Designing a minibinder against an ArsR-type domain

The binder covered a largely helical surface of the target, an HTH arsR-type domain-containing protein from Acrocarpospora. Aromatic and aliphatic side chains formed a hydrophobic patch there, interspersed with charged residues and accessible backbone groups. The 68-residue minibinder met this surface with its first two helices and the loop between them.

Target sequence: MPRVNAAPKQSPLEKSQEAQYISIFRALSEPLRLEILSLFDDEGRCACTHLEERLPISKSTISYHIKILYEAGLINIRKEGRFYHYDLRTDVFDYFVPDLLERVRGERSTRV

Starting binder sequence: NEEREEILAAMRRLKDALKDIPGGPEIFERQLDNYLRARRQASGEESEEEAEFERELRRIYEELKRQQ

Predicted complex (target, then binder):
């Protein structure tokens, strides 16, 4: 059941908003991770295989960067069979880093 | 102070990541303001070390603006 929650908790130990900002800053401080975010579709979804096709990096390197985005609370990870799918946490982006997705993806206003 | 140095390092890397993004300085400034607000709510420390820390963070922002 989805409810609006701008500051979800991902760790057994509770984190302050200050700590969440730092995790997010670290996650966003890599140009490749910004490029990964730009590859999510209009509904905020991305398949791992899509990243493998579009980026000149190994599957293990993708996994490393995905883990960082996940631990910062910026994406969810779904496993469907053997394949991984990622979903943007747009609620987290809108609360902690408004406007970033728009600047990185460049197409938000023209597509739903 | 290990925490402050880690935060400064993270913000310098964020500056470098944002330097090529249109509107990067605006994003950085908003993030810095939001972070400092959250930090004050968490601890509220008022010391010379904290004041110097905030000045160093603002200096990183000014560097980003000059690169745009």
């Amino acid at each position: 059941m989805p409810r609006v929650n701008a500051a979800p908790k991902q760790s057994p130990l509770e984190k302050s908003q200050e700590a969440q900002y730092i995790s997010i800053f670290r996650a966003l401080s890599e140009p490749l991770r910004l490029e990964i975010l730009s590859l999510f579709d209009d509904e905020g979804r991305c398949a791992c295989t899509h990243l493998e096709e579009r980026l000149p990096i190994s599957k293990s390197t993708i996994s490393y960067h995905i883990k960082i985005l996940y631990e910062a609370g910026l994406i969810n990870i779904r496993k469907e069979g053997r394949f991984y799918h990622y979903d943007l946490r747009t609620d987290v982006f809108d609360y902690f880093v408004p406007d970033l997705l728009e600047r990185v993806r460049g197409e938000r206003s023209t597509r739903v | 102070n290990e925490e402050r140095e880690e935060i400064l390092a993270a913000m310098r890397r964020l500056k470098d990541a944002l330097k090529d993004i249109p509107g990067g300085p605006e994003i950085f400034e908003r993030q810095l303001d939001n972070y400092l607000r959250a930090r004050r709510q968490a601890s509220g420390e008022e010391s010379e070390e904290e004041a110097e820390f905030e000045r160093e963070l603002r200096r990183i922002y000014e560097e980003l603006k000059r690169q745009q």

All structures and outcomes here were computed rather than measured, with the effect of each change inferred from the predicted interface. Each mutant was made from, and compared with, the best design so far, called the baseline. Replacements always refer to the binder.

1. Once p.Arg13Tyr + p.Tyr35Leu was made, the predicted interaction was severely undermined. In the starting design, binder Arg13 only grazed target Ser29, whereas Tyr35, on the binder's second helix, hydrogen-bonded to target Glu18 and lay against Glu18, Ile22 and Phe25. Leucine has neither ring nor hydroxyl, making it the likelier culprit, but the mutant could not be placed reliably on the target.

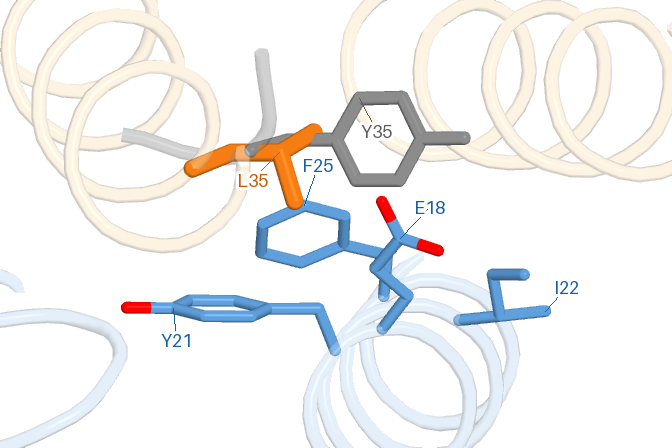
The p.Tyr35Leu site, with the old side chain in gray, the new one in orange, and target Glu18, Tyr21, Ile22 and Phe25 in blue. Here and below, any dashes link polar atoms that lie close in one sampled model; the description keeps to bonds found in a majority of the models.

2. The p.Met11Tyr + p.Tyr35His mutant was predicted to bind much less strongly. Binder Tyr11 rested on target Phe25, as methionine had. Binder His35 kept the hydrogen bond to target Glu18 but exchanged target Ile22 for Tyr21, and binder Arg30 lost its hydrogen bond to the backbone of target Pro98. Keeping a ring and the bond to Glu18 was apparently not enough, although the bulkier Tyr11 may have shared the blame.

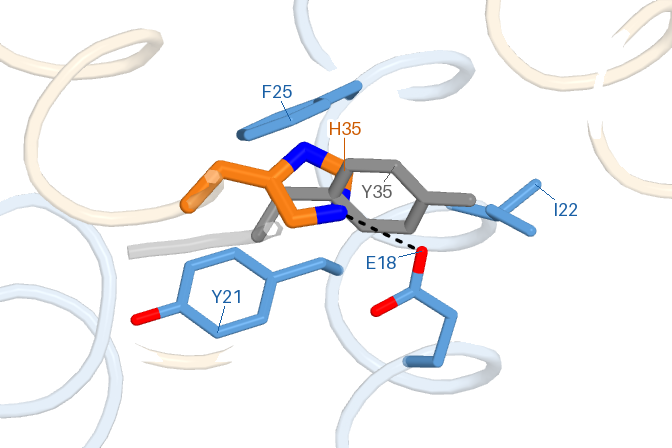
The p.Tyr35His site beside target Glu18, Tyr21, Ile22 and Phe25.

3. The consequence of p.Glu6Trp + p.Leu14Trp was weaker predicted binding. At binder position 6, a salt bridge with target Arg26 gave way to simple packing. Binder Leu14 had nestled against target Phe25, Leu28 and Ser29; tryptophan left Phe25, reached target Val97 and Leu100, and made a backbone hydrogen bond to Ser29. The longer reach seemingly did not repay what was lost.

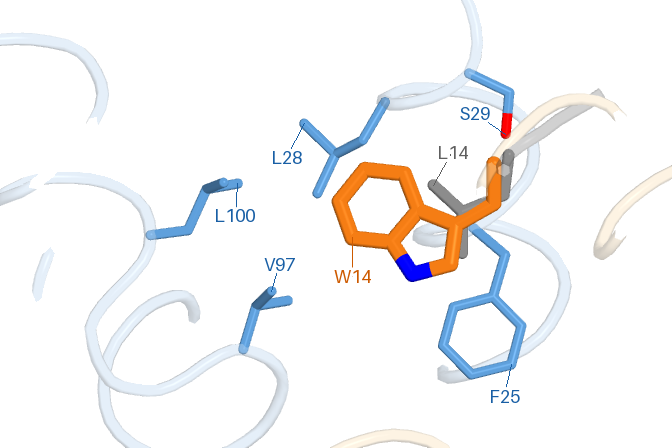
The p.Leu14Trp site among target Phe25, Leu28, Ser29, Val97 and Leu100.

4. The p.Ile7Val + p.Arg13Gln mutant was dropped, with poorer predicted binding. Binder Val7 still met target Ile22, and binder Gln13 remained marginal to target Ser29, so the local contacts explained little. Elsewhere, binder Leu14 left target Phe25, and hydrogen bonds to target Arg103 and the Phe96 backbone disappeared. The shorter valine may have subtly changed how the first helix sat.

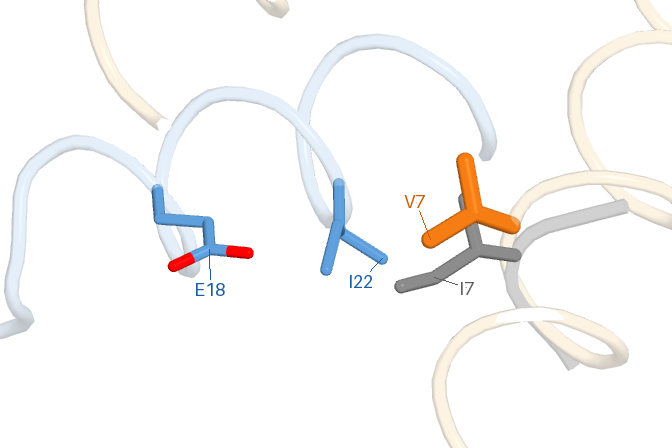
The p.Ile7Val site next to target Glu18 and Ile22.

5. Owing to p.Ile7Ala + p.Ala17Met, the modelled interaction was greatly weakened, and no dependable arrangement of the complex emerged. On the binder's first helix, Ile7 had covered target Ile22 and Ala17 had sat against target Ser29. Removing hydrophobic bulk at the first site or crowding the second could each have been responsible.

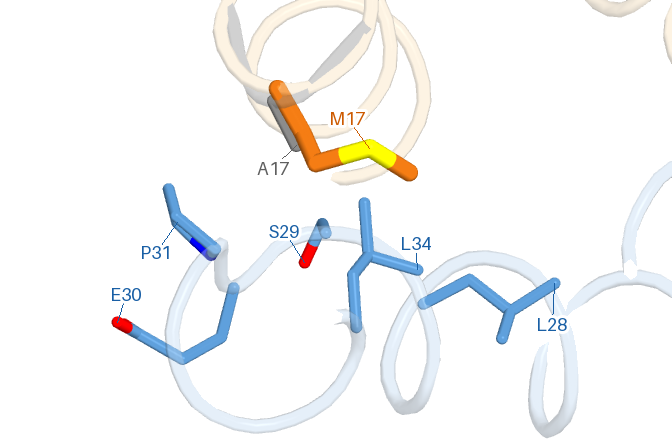
The p.Ala17Met replacement laid onto the earlier design's pose, with target Leu28, Ser29, Glu30, Pro31 and Leu34.

6. In the model, p.Asn34Met + p.Tyr35Glu appeared to leave the binder far worse at binding the target. Binder Asn34 had leaned on target Tyr21, but the mutant's placement was too uncertain to read new contacts. Glutamate at binder position 35 removed the aromatic surface and would have brought a negative charge near target Glu18, a plausible penalty that could not be separated from the effect of methionine.

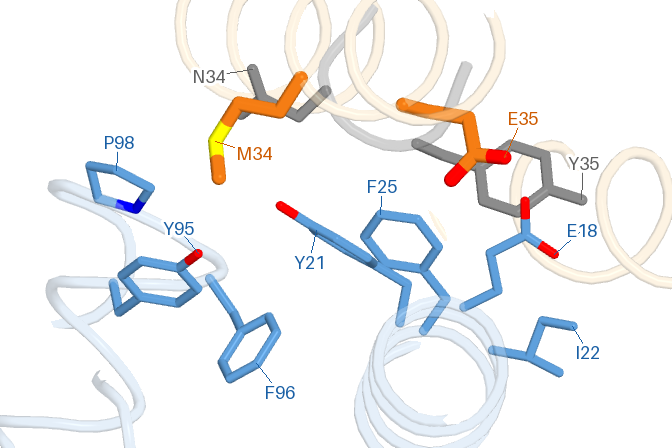
The p.Asn34Met + p.Tyr35Glu sites with target Glu18, Tyr21, Ile22, Phe25, Tyr95, Phe96 and Pro98.

7. Once p.Gly23Phe + p.Tyr35Trp was introduced, predicted binding fell sharply. Binder Trp35 added packing against target Tyr21 but lacked the hydrogen bond to target Glu18. In the binder's loop, Phe23 lay against target Arg103, which lost its hydrogen bond to binder Pro22 and its salt bridge with binder Glu26. Both regions thus traded polar interactions for bulk, probably a poor exchange.

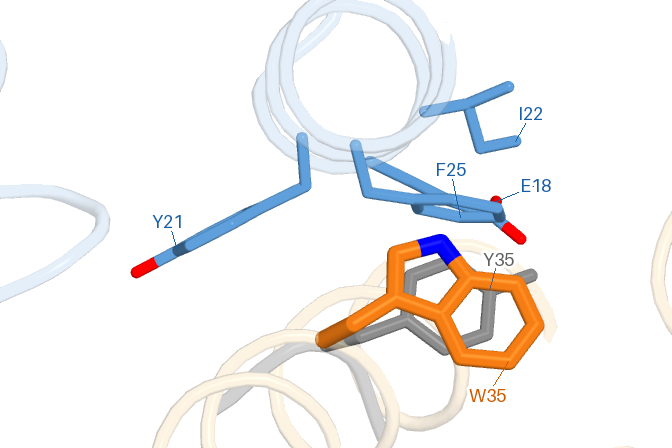
The p.Tyr35Trp site facing target Glu18, Tyr21, Ile22 and Phe25.

8. The p.Arg13Gly + p.Ala17Ser mutant was predicted to bind more strongly, and both replacements entered the baseline. Binder Gly13, like arginine, hardly met target Ser29. Binder Ser17 kept alanine's contact with Ser29, reached target Pro31 and Leu34, and hydrogen-bonded to the backbone of target Leu28. Serine adds a hydroxyl with little bulk, which may have outweighed the loss of binder Leu14's packing on Ser29 and binder Glu26's salt bridge with target Arg103. Neither replacement was tested alone.

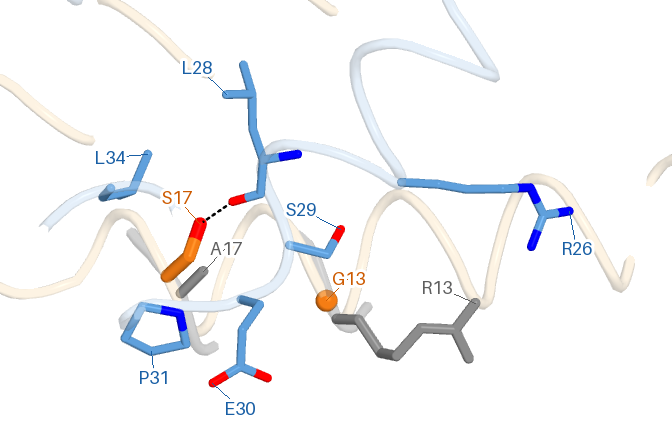
The p.Arg13Gly + p.Ala17Ser sites with target Arg26, Leu28, Ser29, Glu30, Pro31 and Leu34.

9. The result of p.Ser17Lys + p.Ala38Leu was much weaker predicted binding, without a trustworthy binding position. Lysine was probably too long to reproduce serine's close approach to the backbone of target Leu28. Leucine also enlarged a second-helix site where alanine had fitted against target Gln17 and Tyr21, so crowding was possible at either place.

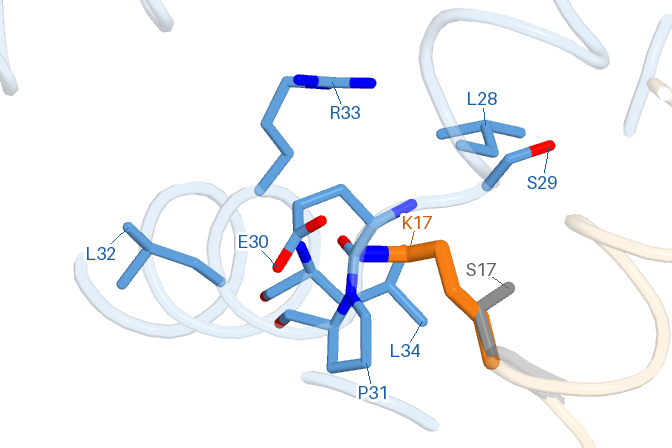
The p.Ser17Lys replacement laid onto the earlier design's pose, beside target Leu28 through Leu34.

10. The p.Leu14Gln + p.Arg30Glu mutant was set aside, as its computed binding was far worse. Binder Gln14 still touched target Phe25 and Leu28, but offered these hydrophobic residues a polar amide and lost the backbone hydrogen bond to target Ser29. At binder position 30, packing on target Pro98 survived, while the salt bridge with target Asp99 became a meeting of negative charges. Both mismatches probably contributed.

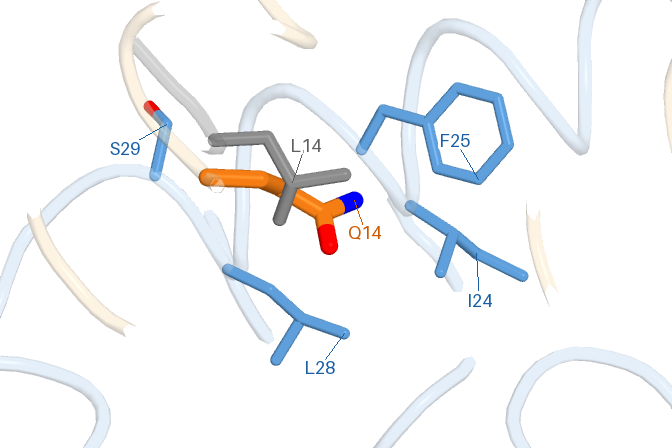
The p.Leu14Gln site with target Ile24, Phe25, Leu28 and Ser29.

11. Because of p.Glu6Lys + p.Asn34Gln, the predicted interaction was undermined. Binder Glu6 had only brushed target Arg26 in this baseline, and lysine settled against target Ile22 instead. Binder Asn34 had packed against target Tyr21, whereas glutamine merely skimmed target Tyr21, Phe96 and Pro98. Its extra methylene may have carried the same amide out of a snug position.

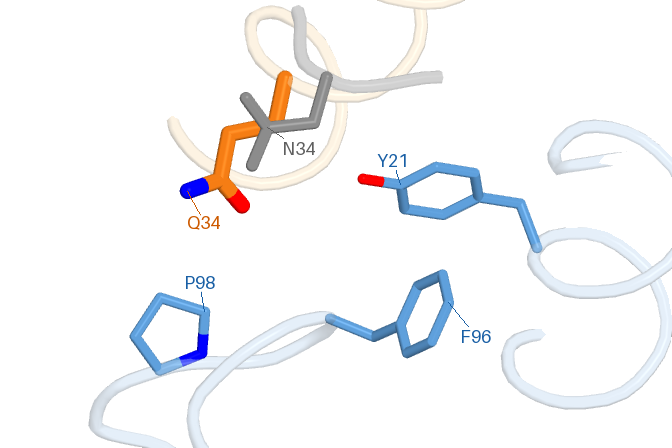
The p.Asn34Gln site near target Tyr21, Phe96 and Pro98.

12. As modelled, p.Leu14Asn + p.Gly23Asp seemed to make the design a poorer binder. Binder Asp23 gained a salt bridge with target Arg103, though binder Pro22 lost its hydrogen bond there. Binder Asn14 bonded to the backbone of target Leu28 but gave up leucine's packing on target Phe25 and Leu28. The new polar contacts apparently could not make up for that hydrophobic cover.

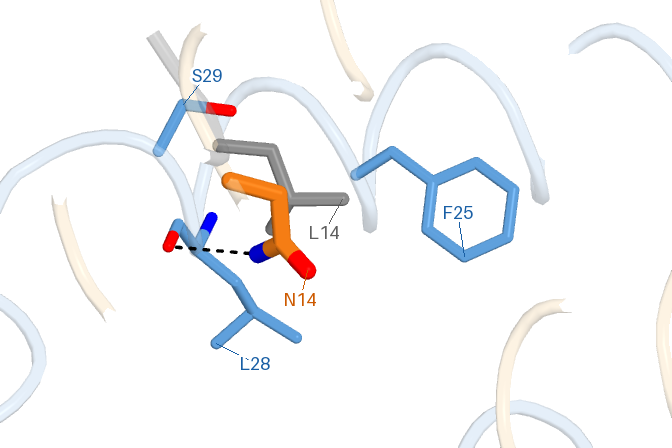
The p.Leu14Asn site beside target Phe25, Leu28 and Ser29.

13. Once p.Glu6Lys + p.Gln31His was in place, the computed interaction deteriorated greatly. Binder Lys6 found no lasting partner. Binder His31 retained glutamine's contacts with target Phe25, Val97 and the Phe96 backbone, and added target Tyr21, so its own contacts did not explain the decline. However, binder Leu14 left target Phe25 and binder Ile21 left target Leu34, suggesting that the rigid ring may have disturbed packing elsewhere.

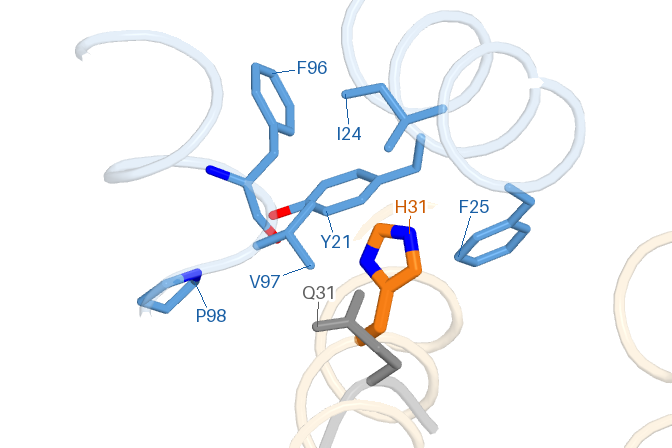
The p.Gln31His site among target Tyr21, Ile24, Phe25, Phe96, Val97 and Pro98.

14. The p.Glu3Gln + p.Glu6Asp mutant was expected to bind about as strongly as the baseline, which was retained. Glutamine near the start of the first helix removed a negative charge close to target Glu18 but scarcely touched that residue. Binder Asp6 stayed at the fringe of target Arg26. Relieving the repulsion brought no evident benefit in this pairing.

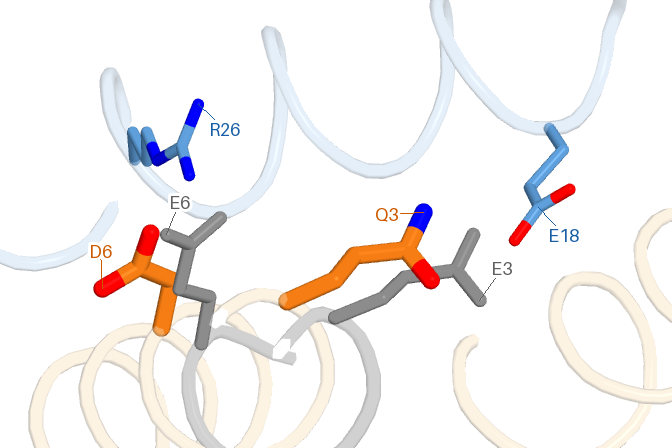
The p.Glu3Gln + p.Glu6Asp sites with target Glu18 and Arg26.

15. The effect of p.Gly13Asp + p.Ala38Ile was weakened binding in the prediction. Binder position 13 remained peripheral, while Ile38 contacted target Tyr21 and Tyr95 rather than Gln17 and Tyr21. The binder shifted, gaining some contacts but losing those from its Leu14, Ile21 and Pro22 to target Phe25, Leu34 and Arg103, respectively. The branched isoleucine may have acted as a wedge.

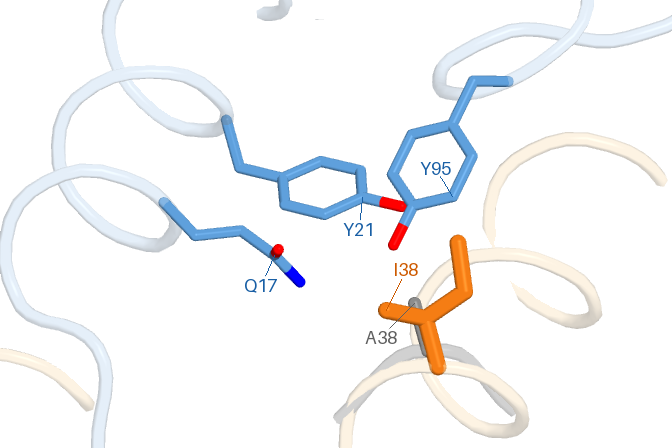
The p.Ala38Ile site, with the old binder laid onto the new pose, near target Gln17, Tyr21 and Tyr95.

16. The p.Gly13Leu + p.Tyr35Arg mutant was discarded, with far poorer predicted binding and no convincing docked position. Binder Gly13 had offered little contact, while Tyr35 had hydrogen-bonded to target Glu18 and lain against target Tyr21, Ile22 and Phe25. Arginine could in principle pair with Glu18, but was probably a poor substitute for a ring on that hydrophobic surface.

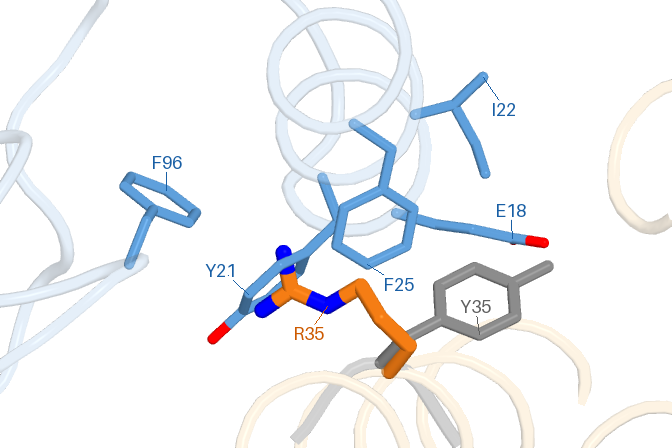
The p.Tyr35Arg replacement laid onto the earlier design's pose, with target Glu18, Tyr21, Ile22, Phe25 and Phe96.

17. Owing to p.Glu3Met + p.Ile27Leu, the predicted interaction was reinforced, and both replacements were kept. Binder Met3 removed the like charge near target Glu18 and packed against target Lys15, Glu18 and Ile22. On the second helix, Leu27 kept isoleucine's contacts with target Leu100 and Arg103 and added Asp99. Binder Gly23 and Gln31 gained hydrogen bonds to target Arg103 and the Pro98 backbone, respectively, although some packing was lost elsewhere. Since neutralizing position 3 had not helped in mutant 14, new packing by either or both replacements seemed the likelier explanation.

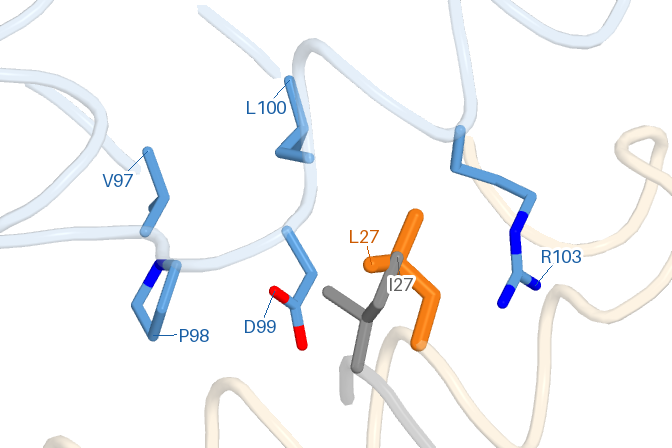
The p.Ile27Leu site with target Val97, Pro98, Asp99, Leu100 and Arg103.

The best design overall was mutant 17, carrying p.Glu3Met + p.Arg13Gly + p.Ala17Ser + p.Ile27Leu. Its predicted binding was far better than that of the starting design, and its interface was modelled with confidence.

Final binder sequence: NEMREEILAAMRGLKDSLKDIPGGPELFERQLDNYLRARRQASGEESEEEAEFERELRRIYEELKRQQ

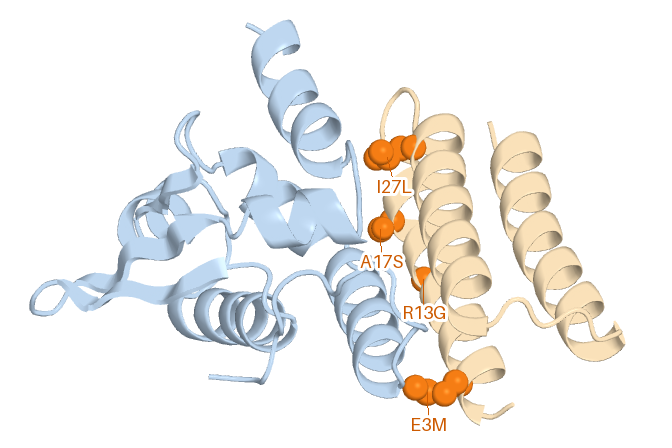
The whole final complex, with the target in pale blue, the binder in pale orange and the side chains that differ from the start as orange spheres.

Because replacements came in pairs, the preferences of single positions remained inferences. On the binder's first helix, the predictions favored a hydrophobic stripe of Met3, Ile7, Met11 and Leu14 across target Ile22, Phe25 and Leu28, followed by a small hydrogen-bonding residue, Ser17, at the Leu28 backbone. In the binder's loop, they favored Gly23, whose backbone met target Arg103.

On the binder's second helix, they favored Leu27 against target Leu100, a positive Arg30 opposite target Asp99, the amides Gln31 and Asn34 along the target backbone from Tyr95 to Pro98, and a small Ala38 against target Tyr21. Binder Tyr35 combined aromatic packing with a hydrogen bond to target Glu18, and every mutant that replaced it fared far worse. The predictions argued against that replacement, and also against shortening binder position 7, polar or oversized residues at 14, bulk at 17 or 38, and a negative charge at 30.